Researcher: The target is a GntR family transcriptional regulator from Paracoccaceae, possibly just one domain of it: MRPTGIPAKATRASRLAEDVRQAILDGKMPPGAKINLDRLRDAYGVSLSPLREAVARLTHTGLVELEDQRGYRIADVSPDNLAEVTRLRAELESLAVGIATNNAGLDWEAAVMAAQHRLARTDPAQNPAAWDAAHTNLHTTLAAGAGMPILSEFCLVLMGLAERYRRICGASATPDDLAEHAEIAGAAAVRRDAGTASRLLRDHIERGGERLLHQFRTMTGAMP

The starting design is a 64-residue minibinder: MNEEFLEAAKKAKDAKSAKKILKKFQKKAKKSSGSSSSSGLSYEEKIGALPILLALAENIRENQ

What is the site like?

Modeller: It is mostly helical. Target L88, L92, L95, I99, I150, L151 and F154 offer hydrophobic surface, along with loop residue M148, while E91, E153 and R202 supply charges. All structures and binding effects here are computed, not measured. The starting design has no reliable placement on the target.

Researcher: What does L50Y+R61Q do, in the binder's third helix?

Modeller: It is expected to hurt. One replacement adds an aromatic ring and the other removes a positive charge, but neither design docks convincingly, so contacts cannot explain the result.

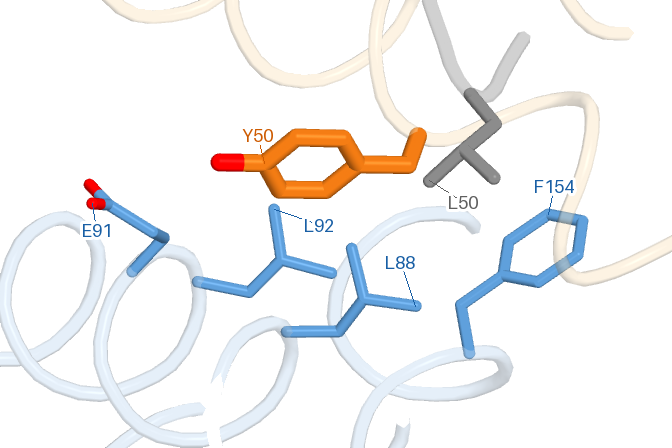
Binder L50Y near target L88, E91, L92 and F154, with the old side chain gray, the new one orange and target residues blue. Dashes in these pictures mark polar contacts in a single prediction; the text goes by what most predictions agree on, which may be fewer bonds.

Researcher: And A15H+Q26E, in the second helix?

Modeller: This mutant is predicted to bind much more tightly and becomes the running best. It has a well-defined pose, with binder H15 against target L95, G98, I99 and A194. Binder E26 touches target I150 and hydrogen-bonds to its backbone. Histidine's ring plausibly covers surface that alanine cannot reach, though the two replacements share the credit.

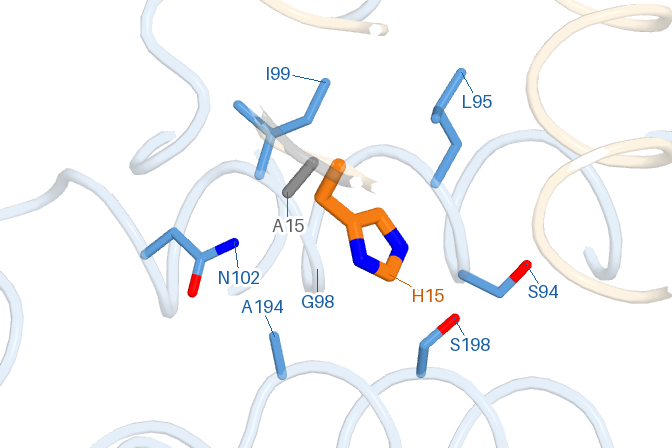
A15H near target L95, G98, I99 and A194, with the old binder laid onto the new pose.

Researcher: What about K19A in that helix plus S38L in the following loop?

Modeller: K19A+S38L is expected to help, and both carry forward. Binder position 19 keeps its contact with target I99 but gives up M148 and a hydrogen bond to N103. Binder L38 lies against target P149, as serine did. Leucine may suit that nonpolar ring better, but the contacts alone don't explain the gain.

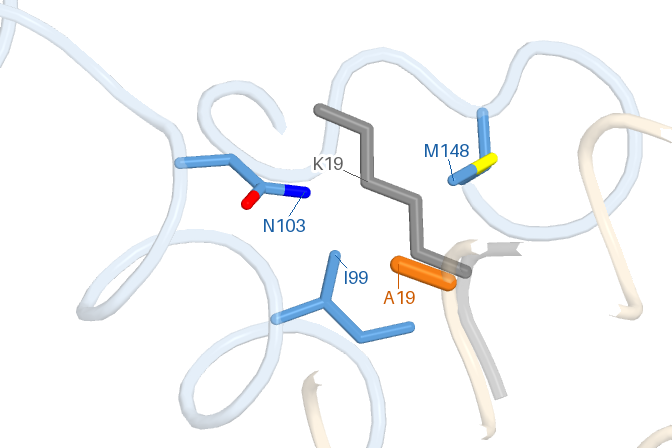
K19A beside target I99, N103 and M148.

Researcher: How does L22Q+E58D fare?

Modeller: It is predicted to be very damaging. Binder position 22 still meets target M148, but now offers a polar amide to a hydrophobic side chain. Binder E58 only grazed target E91, whereas D58 puts its negative charge close to it. Either mismatch could matter, and binder H15 also loses target L95.

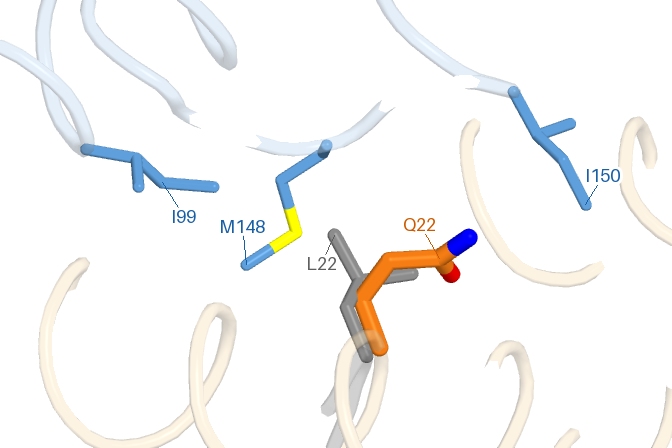
L22Q beside target I99, M148 and I150.

Researcher: What happens with K46L+R61E, both in the third helix?

Modeller: The mutant is predicted to bind more weakly. Binder L46 touches target E153 and F154 but cannot make lysine's salt bridge to E153. Binder R61 paired with target E91 while sitting near the like-charged R202; E61 pairs with R202 instead. That new pairing, even with hydrogen bonds from binder S39 to target E153, apparently doesn't repay the lost bridges.

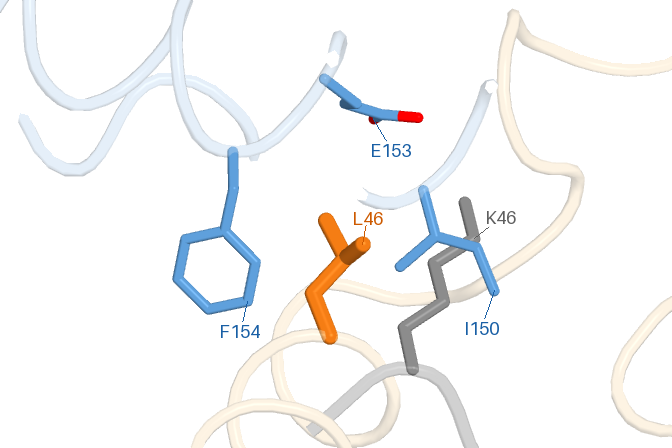
K46L beside target I150, E153 and F154.

Researcher: And the aromatic pair L38F+R61W?

Modeller: That is expected to hurt. Binder position 38 moves from target P149 to E153, F154 and V157. Binder W61 rests on target R199 and R202, with no charge to offer E91. Binder K46 also loses its bridge to target E153, and binder I47 leaves target F154, so the new ring contacts may come at the expense of existing ones.

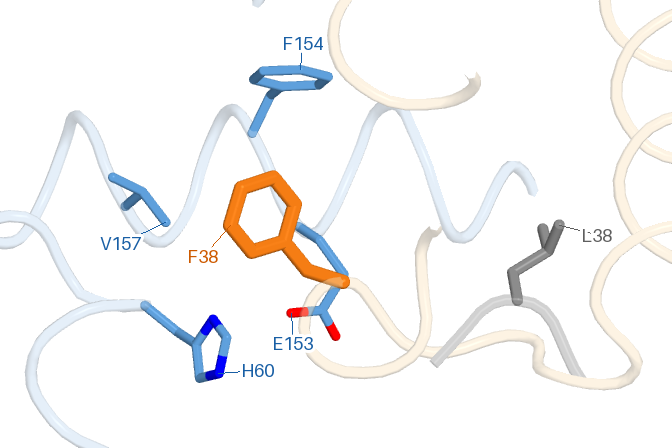
L38F near target H60, E153, F154 and V157, with the old binder laid onto the new pose.

Researcher: What of E26I+L50W?

Modeller: Binding is predicted to be far weaker. Binder E26 rests on target M148 in the running best, while isoleucine only brushes M148 and I150. Binder W50 presses against target L92 and F154, which leucine hardly reached, but binder I47 loses F154. The large ring may displace its neighbour, though the lost glutamate could equally be responsible.

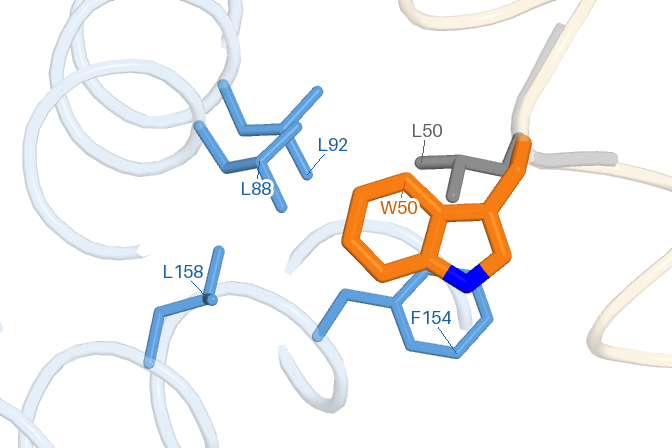
L50W among target L88, L92, F154 and L158.

Researcher: Where does A19Y+K46Q come out?

Modeller: It is predicted to be damaging. Binder Y19 reaches beyond target I99 to N103 and M148, much as the original lysine did. Neutral Q46 loses the salt bridge to target E153 and finds no lasting partner. Binder I47 leaves target F154 too. As with K46L, the missing charge is a plausible cause, though not an isolated one.

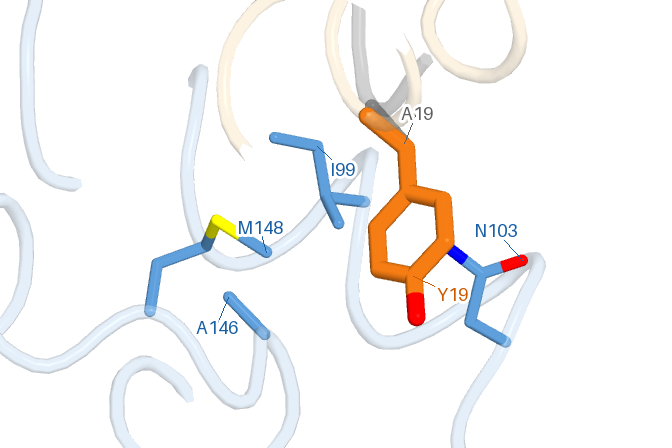
A19Y beside target I99, N103 and M148.

Researcher: What about F25Q+Q64Y, in the second helix and at the binder's C-terminus?

Modeller: Together they are expected to hurt badly. Binder Y64 sits more fully on target G195 than glutamine did and hydrogen-bonds to S198, while position 25 loses only a glancing touch on target I150. That hardly explains so large a drop. Perhaps F25 supports the binder's own fold.

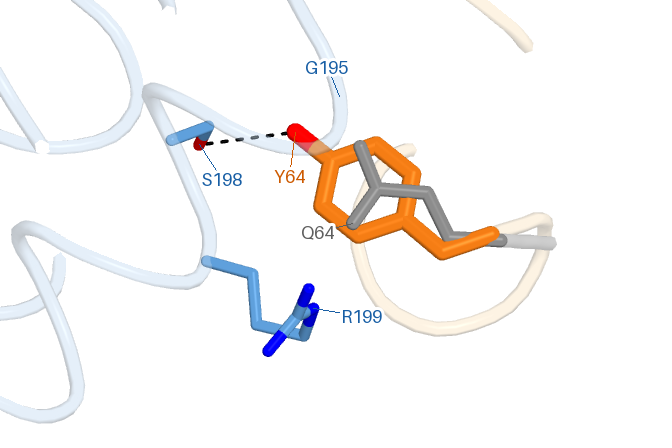
Q64Y beside target G195, S198 and R199.

Researcher: And H15T+K23G, both in the second helix?

Modeller: This mutant is predicted to bind much more weakly. Binder T15 keeps target G98 and I99 and gains a hydrogen bond to N102, but misses L95 and A194. Binder K16 loses its own contact with N102. Glycine at 23 removes the side chain that lay along target M148, and may also loosen the helix.

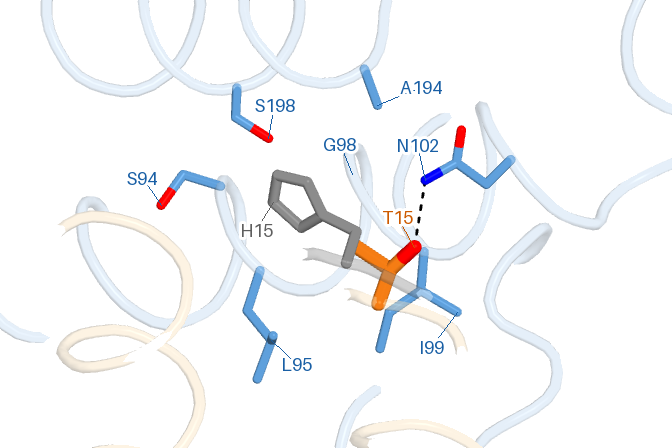
H15T near target L95, G98, I99, N102 and A194.

Researcher: How does E26V+A57N do?

Modeller: It is predicted to be highly damaging. Binder V26 leaves target M148 and scarcely reaches I150. In the third helix, where A57 simply rested on target E91, N57 hydrogen-bonds to E91 and S94 and touches L95. Meanwhile binder H15 and L56 both lose L95, so the larger side chain may crowd them out.

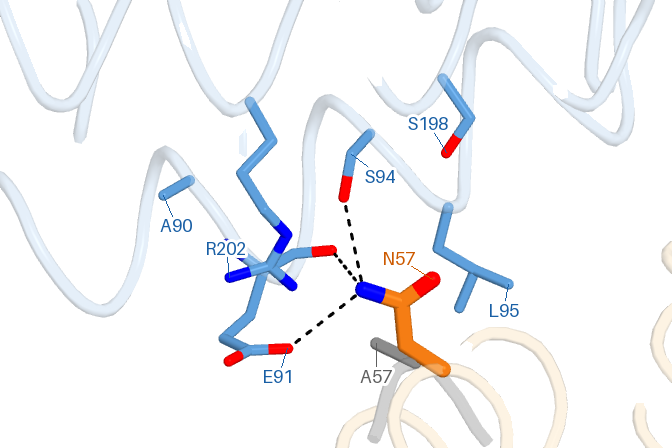
A57N beside target E91, S94 and L95.

Researcher: What does H15I+I47Y bring?

Modeller: It is expected to hurt a great deal. Binder I15 keeps target G98, I99 and A194, but not L95. Binder I47 lay against target F154, whereas tyrosine makes no stable contact. Binder K46 also slips off target E153, and binder L38 off target P149, suggesting that the disturbance spreads beyond the replaced positions.

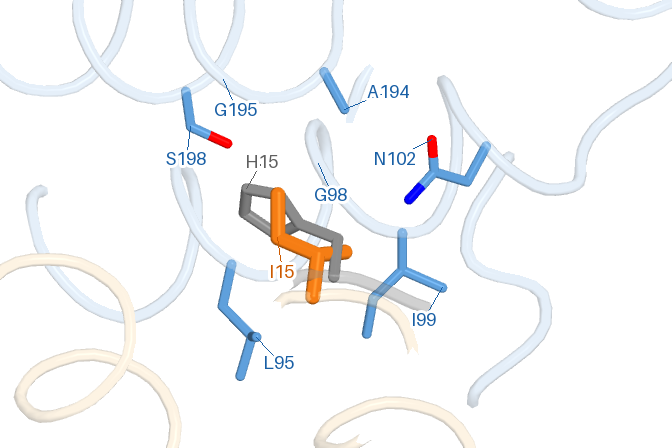
H15I near target L95, G98, I99 and A194.

Researcher: And A57V+R61K?

Modeller: The pair is predicted to bind far more weakly, and the contacts don't show why. Binder K61 keeps arginine's bridge to target E91 and its proximity to R202, while binder V57 adds target L95 to its E91 contact. Valine favors helices less than alanine does, and lysine lacks arginine's broad hydrogen-bonding group, so either could be at fault.

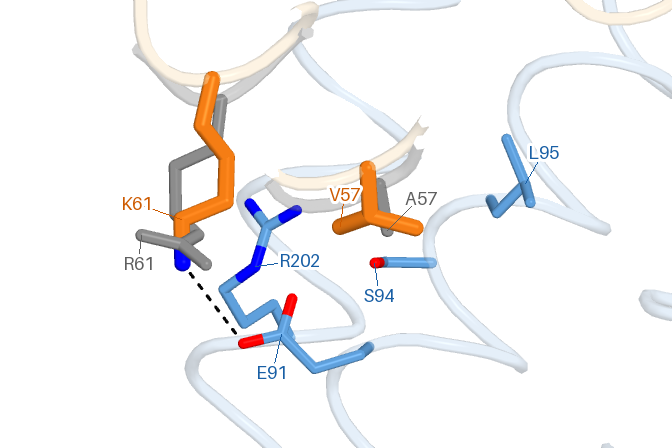
A57V+R61K beside target E91, S94, L95 and R202.

Researcher: What happens with H15A+E26Q?

Modeller: Restoring both starting residues is expected to hurt severely. Binder A15 touches target G98 and I99 but falls short of L95 and A194, and binder K16 loses target N102. Binder Q26 still lies on target M148. The visible losses centre on position 15, although the charge at 26 disappears too.

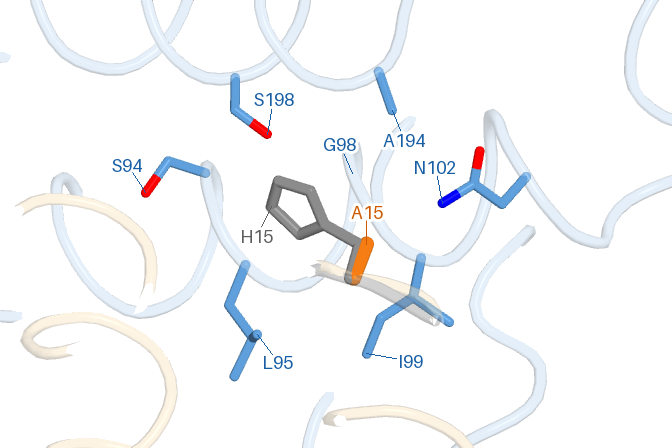
H15A near target L95, G98, I99 and A194.

Researcher: And E26Q+A57V, which leaves the histidine in place?

Modeller: It is predicted to be very damaging. Binder Q26 keeps target M148 and adds I150, including a backbone hydrogen bond. Binder V57 again reaches target L95, and here binder H15 loses it. Both replacements have appeared in other poor mutants, so the blame can't be divided.

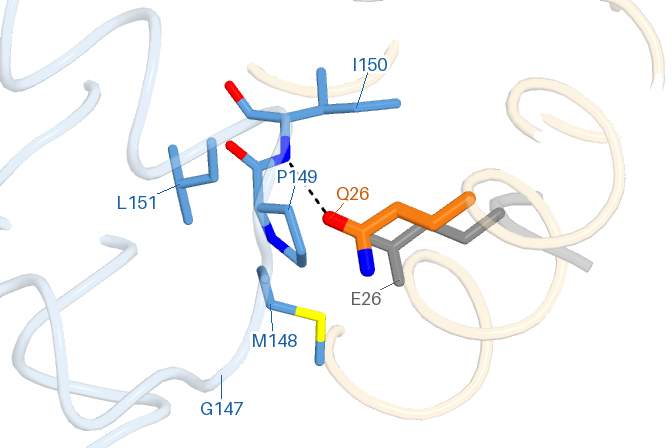
E26Q beside target G147, M148, P149 and I150.

Researcher: What about G48A+L53F, in the third helix?

Modeller: This mutant is predicted to bind more tightly and becomes the running best. Binder L53 met target L95, L151 and F154; phenylalanine keeps those and extends to L92 and I150, apparently filling the hydrophobic patch better. Binder L50 settles on target L92 and binder K46 on target I150, although binder E26 leaves target M148. Position 48 has no steady contact either way, but alanine may stiffen the helix.

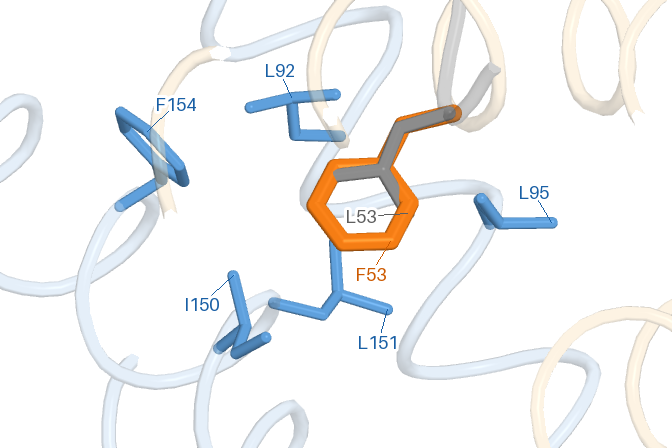
L53F among target L92, L95, I150, L151 and F154.

Researcher: And H15I+F53L on that design?

Modeller: It is expected to hurt greatly. Binder I15 touches target G98, I99 and A194 but again misses L95. Binder L53 retains only target L151 and F154, and binder L56 loses L95 as well. Both helices thus give up that target leucine, which may explain the size of the drop.

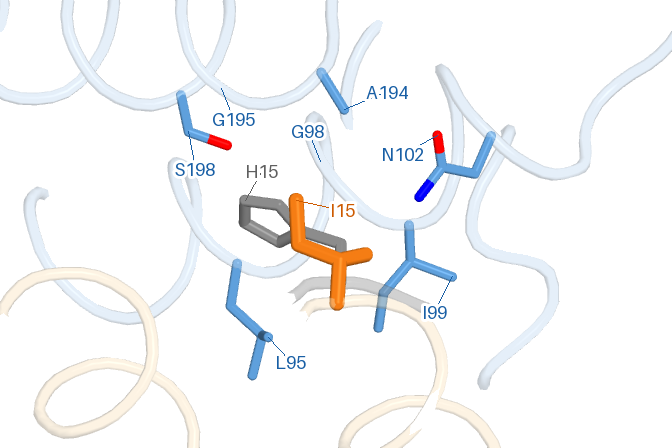
H15I near target L95, G98, I99 and A194.

Researcher: Which design is best overall?

Modeller: The one carrying A15H+K19A+Q26E+S38L+G48A+L53F, which has a confidently modelled interface and is predicted to bind much more tightly than the start: MNEEFLEAAKKAKDHKSAAKILKKFEKKAKKSSGSSSLSGLSYEEKIAALPIFLALAENIRENQ

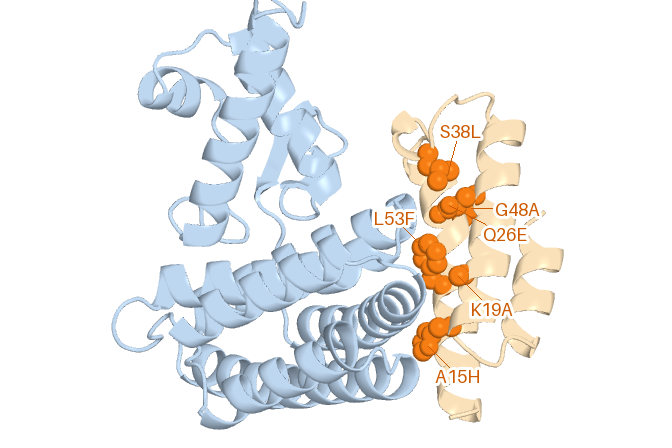
The final complex, with the target pale blue, the binder pale orange and side chains that differ from the start as orange spheres.

Researcher: So what does this target want from a binder?

Modeller: The predictions favor covering its hydrophobic surface with two helices. On the binder's second helix, they favor histidine at 15 against target L95, G98 and I99, with L22 and the long K23 side chain on target M148. Glutamate at 26 is preferred, though its contacts don't reveal why. In the loop, leucine at 38 suits target P149.

On the third helix, they favor phenylalanine at 53, spanning target L92, L95, I150, L151 and F154. Aliphatic binder residues surround it: I47 on target F154, L50 on L92, L54 on L88 and L56 on L95. At either end, binder K46 and R61 provide positive charges for target E153 and E91.

The predictions argue against removing those charges, replacing H15 or F25, making 22 polar, enlarging A57, or putting bulky rings at 38, 47 or 50. All replacements came in pairs, so these preferences are inferences. Several weaker mutants gain hydrogen bonds or packing, so a new contact is worth judging by what it displaces.